# Editing a nanobody against a bacterial response regulator

The target is a response regulator from a bacterial two-component signalling system, and its binding site is mostly helical. The binder is a nanobody, whose framework supports three variable loops, CDR1 to CDR3.

Target sequence: MGNETVHVIIIDDEDMVRINLADFLEDEGYVVSHVKSGEEGLELIKKQAYNVAIVDMRLPGIDGNTFILKACAVQPALKYLIHTGSADYTLPEELKMLGICPASILYKPVQDMDIIKAGVVNLLR

Starting nanobody: QVQLQESGGGLVQAGGSLRLSCAASGRGFSDYPMGWFRQAPGKEREFVTAITPSGGSTNYADSVKGRFTISRDNAKNTAYLQMNSLKPEDTAVYYCAGLRIDLYGDDPFSLYWGQGTQVTVSS

Predicted starting complex, target first:
């Protein structure tokens, strides 16, 4: 793993989910930004490079699918972990075109935060 | 307005090869990710492969990795799918797709499809 510092952005409008996840990942040694909306996420991505985005699919304003589609045009190297409460969520064809695979979908609630860390590690291999 | 036309499909024996082409008309081909999907009878359309606008990065469904190769020639406005070591389960209609992403518009993306070309792999 040749990474120096791994930068993660979390987009999730549920305060407890977002803040607990950010705290966990910071404790694991990641540099973490977190926002409540896709629009705020796009603004940060325009200013700073990230390695992984952890994206809730249901967001106020633009949804997670729309966020990912727009973010890929801004930062083509960004990898995505989908963190969704919609148990029936499947990847739309547009996201498959961008190289996102079903293994990157984690359905809420995640029983163990180490599963999320493993997801980040797998995206960066 | 983008129009896509596939060619190169046909009947081939298992273990054989085919090369599909996808000719694009309209503006901005070099700005679009391009990809291939396929649909076998009675099944949902499934992702096969995609390539970035520059051609610098590709991705493949697990079922085709190592056997299929996507490429593009932006000077000719054409994407290609080289299919090697074909298996009967590769039998499907193959669709070329192009993805336009509008960063500033009300509709954030447009997914464009060709008409499809039949690939039949006999044992």
């Amino acid at each position: 793993m040749g990474n120096e510092t791994v930068h993660v952005i979390i987009i999730d409008d549920e305060d407890m989910v977002r803040i607990n996840l950010a705290d966990f990942l910071e404790d694991e040694g990641y540099v973490v930004s977190h926002v409540k909306s896709g629009e705020e996420g796009l603004e940060l991505i325009k200013k700073q490079a990230y390695n992984v985005a952890i994206v809730d699919m249901r967001l106020p304003g633009i949804d997670g699918n729309t966020f990912i589609l727009k973010a890929c045009a801004v930062q083509p190297a960004l990898k995505y972990l989908i963190h969704t409460g919609s148990a029936d969520y499947t990847l739309p064809e547009e996201l498959k075109m961008l190289g996102i695979c079903p293994a990157s979908i984690l359905y809420k609630p995640v029983q163990d935060m180490d599963i999320i860390k493993a997801g980040v590690v797998n995206l960066l291999r | 307005q983008v129009q896509l036309q596939e060619s190169g499909g046909g009947l081939v024996q298992a273990g054989g090869s085919l090369r599909l082409s996808c000719a694009a008309s309209g503006r901005g081909f070099s700005d679009y990710p391009m990809g291939w999907f396929r649909q076998a009878p009675g099944k949902e359309r499934e992702f096969v492969t995609a390539i970035t606008p520059s051609g610098g990065s590709t991705n493949y469904a697990d079922s085709v990795k190592g056997r299929f190769t996507i490429s593009r020639d932006n000077a000719k406005n054409t994407a290609y799918l080289q299919m090697n070591s074909l298996k009967p389960e590769d039998t499907a209609v193959y669709y070329c797709a192009g993805l336009r992403i509008d960063l500033y518009g009300d509709d954030p993306f447009s997914l464009y499809w060709g008409q499809g070309t039949q690939v039949t792999v006999s044992s």

The site mixes the target's nonpolar L69, M97 and L98 with its charged K70, E93, E94 and K96.

All structures and binding effects here are model predictions, and experiments might show otherwise. Each mutant is built on the best design so far, called the template, and numbering is sequential along each chain.

## L99Y

Problem: In CDR3, L99 rests against target E94, M97 and L98. Does L99Y improve binding?

Solution: No, a large regression is predicted, with no reliable binding pose. Tyrosine's bulky ring and polar hydroxyl probably fit poorly where leucine sits.

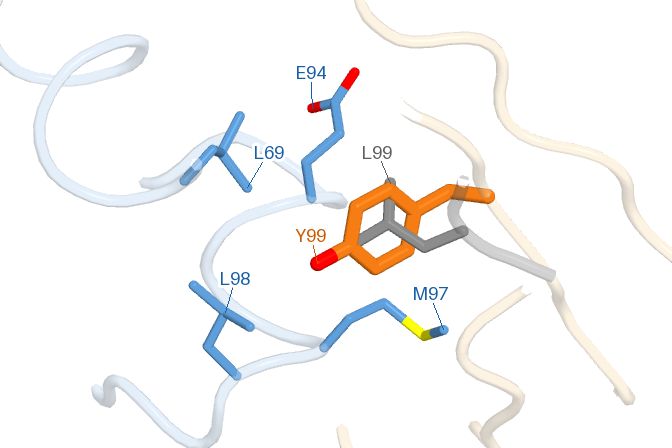
L99Y beside target E94, M97 and L98, with the old side chain gray, the new one orange and target residues blue. The close-ups each come from a single predicted structure, whose polar contacts are dashed; the text follows the consensus of the predictions, so the two can differ.

## L99N+G105Q+L111N

Problem: Binder L99 and L111 both meet target E94 and M97, while G105 has no steady partner. True or false: with L99N+G105Q+L111N, the nanobody binds less well than the template.

Solution: True, predicted binding is far worse, and no dependable pose emerges. Polar amides probably cover the methionine poorly compared with leucines, though the edits' effects cannot be separated.

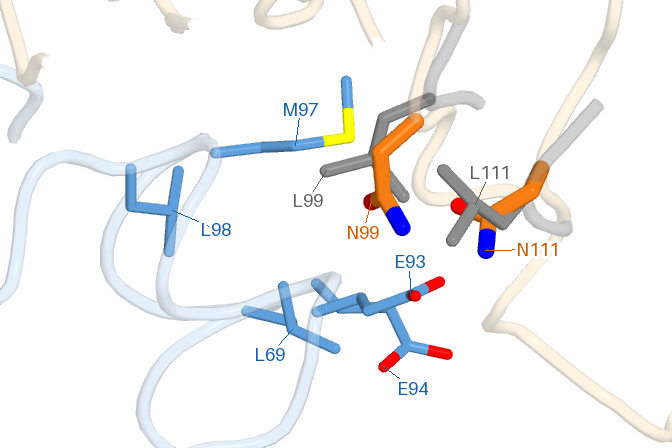
L99N and L111N near target E93, E94 and M97.

## G35D+I101V+P108S

Problem: Binder G35 grazes target M97, I101 grazes target L69, and P108 makes no lasting contact. How would G35D+I101V+P108S change engagement?

Solution: It greatly weakens modelled engagement, leaving the pose uncertain. One possible cause is the cost of burying aspartate's charge beside methionine.

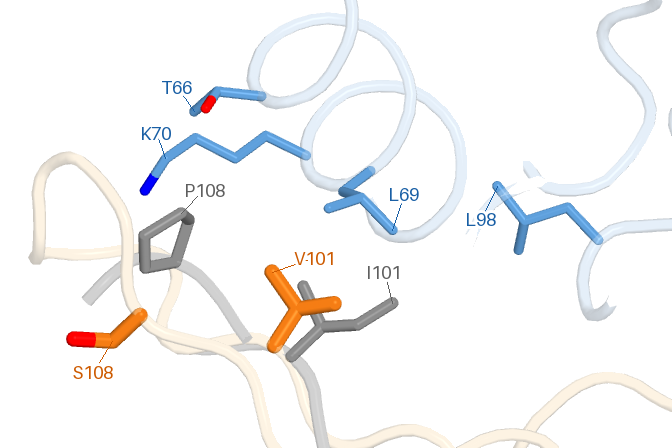
I101V and P108S near target T66, L69 and K70.

## A50G+A97R+L103A

Problem: Binder A50 and A97 touch target M97, and L103 lies against target K70 and A73. Would A50G+A97R+L103A be a stronger or weaker candidate?

Solution: Much weaker, by prediction. Binder R97 still touches target M97, G50 hardly does, and A103 trades packing for a backbone hydrogen bond to target K70. Binder L111 and W113 also lose contacts. Removing nonpolar surface while adding a bulky charge may spoil the fit.

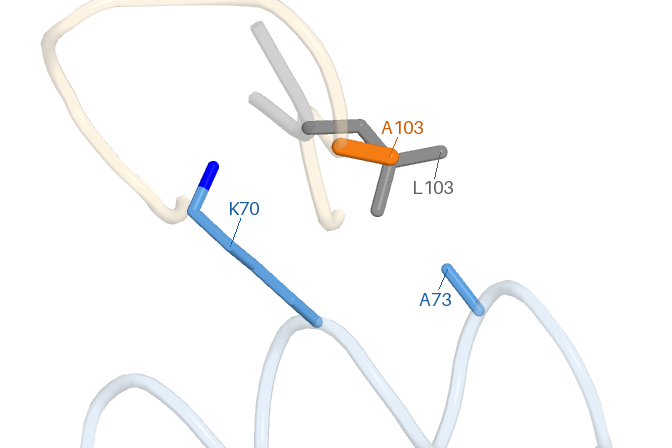
L103A beside target K70 and A73.

## P33R

Problem: In CDR1, P33 only brushes target M97. Is P33R likely to hurt the interaction?

Solution: No, it is predicted to help, and this mutant becomes the template. R33 packs against target M97 and L98 and hydrogen-bonds to the M97 backbone. Binder F47 also reaches that methionine, although L99 loses target L98 and L111 loses target E94. Arginine seems suited here because its long stem covers nonpolar side chains while its tip donates a hydrogen bond.

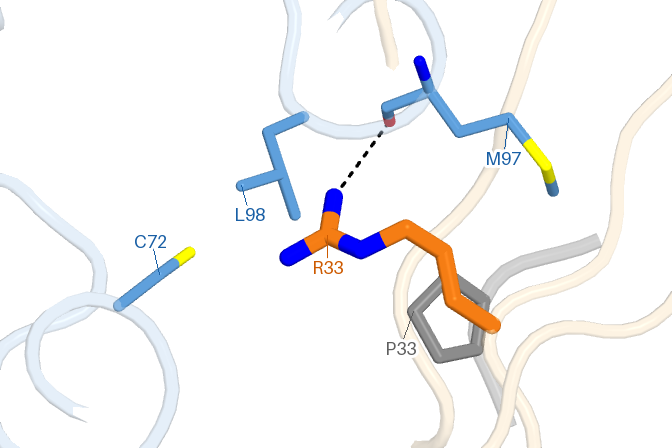
P33R beside target C72, M97 and L98.

## T52S

Problem: In CDR2, T52 has no steady target partner. Does T52S represent an improvement?

Solution: No, predicted binding is about the same, so the template keeps threonine. Serine finds no partner either. The R33 hydrogen bond to target M97 disappears, suggesting that this bond alone does not explain arginine's benefit.

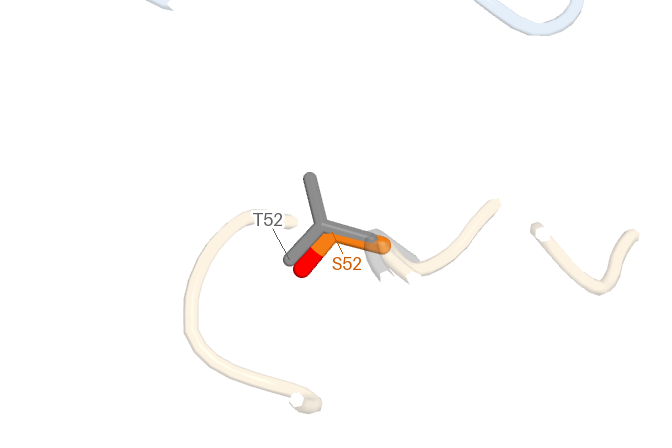
T52S, with no target residue close enough to draw.

## P108S

Problem: In this template, binder P108 touches target T66. True or false: P108S makes the nanobody bind less well.

Solution: False, it is expected to bind about as well, and the template stands. Serine keeps the contact, so proline's rigid ring appears dispensable.

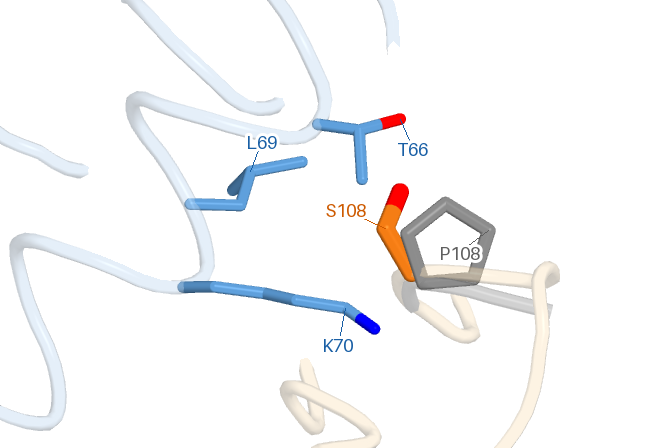
P108S near target T66, L69 and K70.

## D102Y+G105S+P108A

Problem: Binder D102 skims target K70, G105 hydrogen-bonds to that lysine through its backbone, and P108 touches target T66. How would D102Y+G105S+P108A change engagement?

Solution: It strengthens predicted engagement, and all three edits enter the template. The new residues make the same contacts as the old, so contacts do not explain the gain, and no single edit can take the credit.

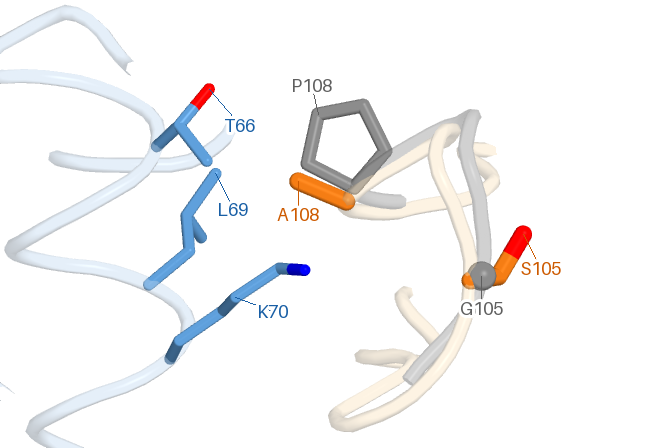
P108A and G105S near target T66 and K70.

## L99W+I101F+F109V

Problem: Binder L99 meets target E94 and M97, I101 meets target L69, and F109 spans target L69 and E94. Is L99W+I101F+F109V a stronger or weaker candidate?

Solution: Far weaker, the prediction suggests, with no trustworthy pose. The replacements are all hydrophobic, so shape is the likelier problem. Tryptophan may crowd binder position 99, as tyrosine seems to.

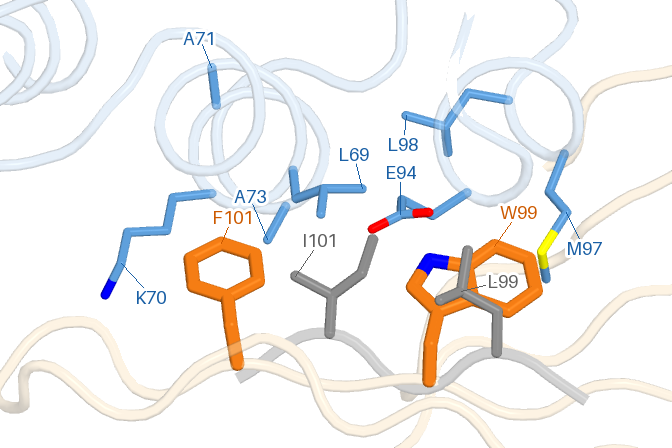
I101F and L99W near target L69, E94 and M97.

## A97G+A108P+L111P

Problem: Binder A97 touches target M97, A108 touches target T66, and L111 now only skims target E93, E94 and M97. Does A97G+A108P+L111P improve binding?

Solution: No, computed binding falls sharply. P111 packs against target E93 and M97, but G97 scarcely reaches the methionine, binder R33 loses it, and P108 has no steady partner. Since earlier templates tolerate P108, the other backbone changes may be reshaping CDR3.

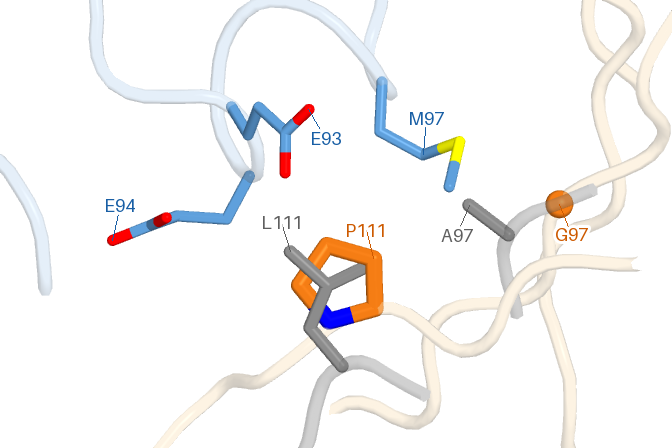
L111P and A97G beside target E93, E94 and M97.

## R33L+N59Y+F109W

Problem: Binder R33 holds target M97 and L98, N59 meets target G99, and F109 spans target L69 and E94. True or false: R33L+N59Y+F109W binds less well than the template.

Solution: True, by a wide predicted margin. L33 retains only packing with target M97, Y59 adds target L98, and W109 keeps phenylalanine's partners. Losing arginine's reach and polar tip may matter, though the larger rings could also contribute.

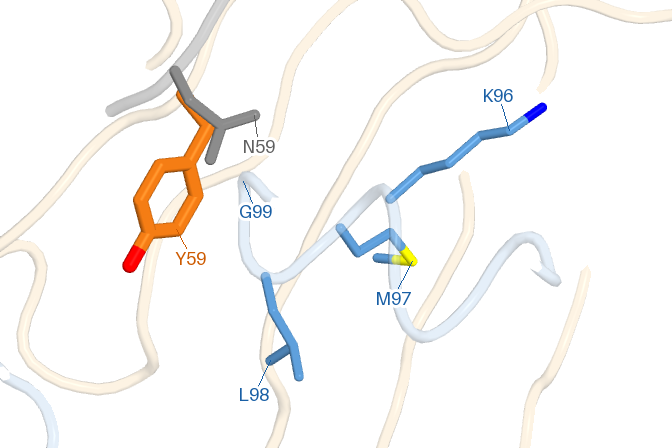
N59Y beside target L98 and G99.

## F109V

Problem: The ring of binder F109 lies across target L69 and E94. How would F109V alone change engagement?

Solution: It weakens modelled engagement. Valine keeps target L69 but loses E94, which binder L111 picks up. The shorter side chain apparently cannot bridge the two.

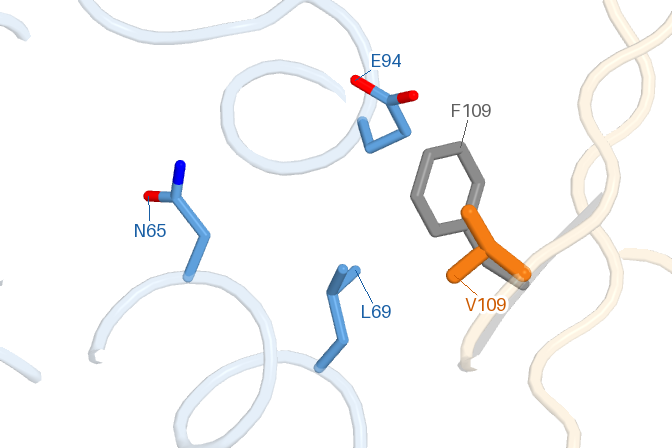
F109V near target N65, L69 and E94.

## A108S+F109G+L111F

Problem: Binder A108 touches target T66, F109 bridges target L69 and E94, and L111 grazes target E93, E94 and M97. Would A108S+F109G+L111F be stronger or weaker?

Solution: Weaker, as modelled. S108 keeps its contact, F111 packs more fully, and CDR3 rearranges its backbone bonds to target K70. However, G109 has no steady partner, and binder R45 loses its salt bridge to target E93. The new ring seemingly cannot offset these losses.

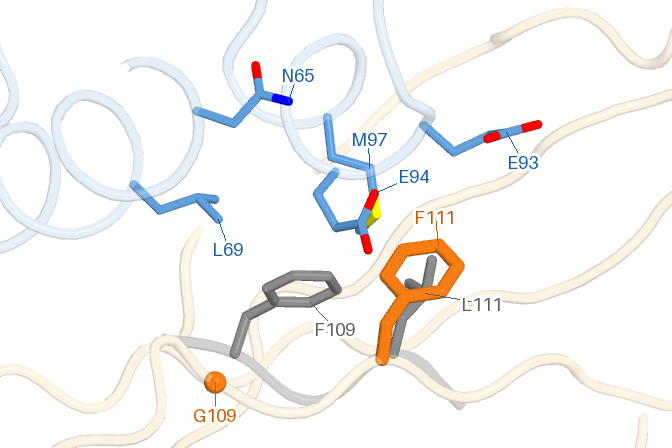
L111F and F109G near target L69, E93, E94 and M97.

## G35Y

Problem: In CDR1, G35 is just within reach of target M97. Is G35Y likely to hurt the interaction?

Solution: Yes, severe harm is predicted, and the nanobody cannot be placed reliably. There is probably no room for a ring here, and tight space would also fit the poor showing of the mutant containing G35D.

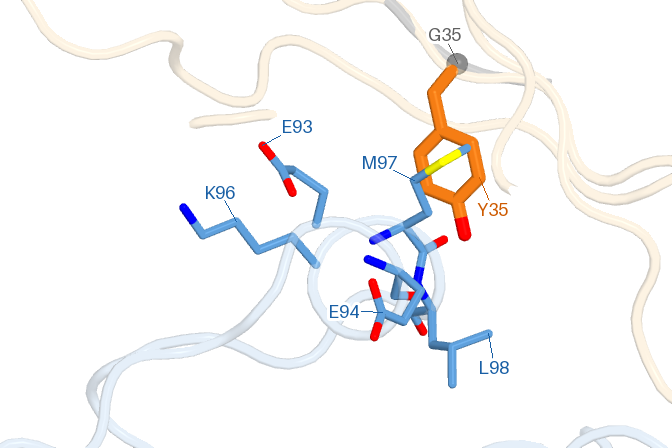
G35Y laid onto the template's pose, near target E94, K96 and M97.

## R33F+A50W+I101L

Problem: Binder R33 and A50 both contact target M97, while I101 rests on target L69. Does R33F+A50W+I101L improve binding?

Solution: No, it is a large predicted regression. F33 meets target C72 and P76, W50 meets target P76 and hydrogen-bonds to the L98 backbone, and L101 adds target C72 and A73. Neither ring packs against target M97, and the salt bridge to E93 disappears. The added bulk plausibly displaces the nanobody.

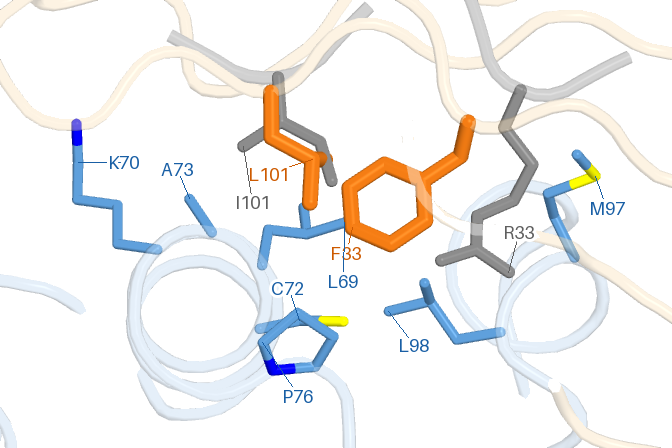
R33F and I101L near target L69, C72, A73 and P76.

## N59T

Problem: In CDR2, N59 sits against G99 in a target loop. True or false: N59T reduces binding.

Solution: False, predicted binding is roughly equal, and the template stays. Threonine keeps the contact, suggesting that either modest polar side chain serves.

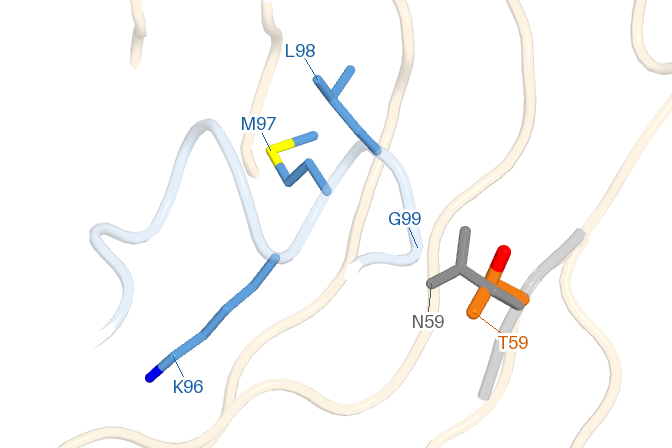
N59T near target K96, M97, L98 and G99.

## What the target wants

The best design is P33R+D102Y+G105S+P108A, which has a confidently modelled interface and is predicted to bind far better than the start.

Final sequence: QVQLQESGGGLVQAGGSLRLSCAASGRGFSDYRMGWFRQAPGKEREFVTAITPSGGSTNYADSVKGRFTISRDNAKNTAYLQMNSLKPEDTAVYYCAGLRIYLYSDDAFSLYWGQGTQVTVSS

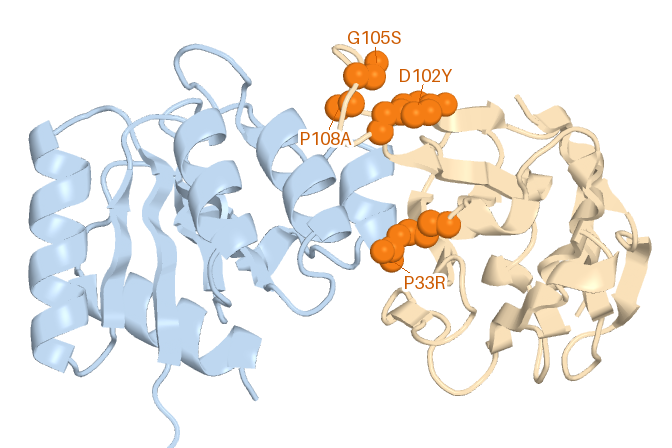
The final complex, with the target pale blue, the binder pale orange and side chains that differ from the start as orange spheres.

The predictions favor a snug enclosure for target M97: a long arginine at binder position 33, small residues at 35, 50 and 97, leucine at 99, and the framework rings F37 and F47. Alongside, binder R45 and W113 hold target E93.

In CDR3, they favor phenylalanine at 109 to span target L69 and E94, with nonpolar I101 nearby and backbone hydrogen bonds from L103 and S105 to target K70. Binder positions 52, 59 and 108 tolerate modest swaps.

The predictions disfavor large rings at binder positions 35 and 99, shrinking F109, and combinations that put polar side chains at 99 and 111 or pull R33 away from target M97. New contacts elsewhere do not appear to repay disturbing that enclosure.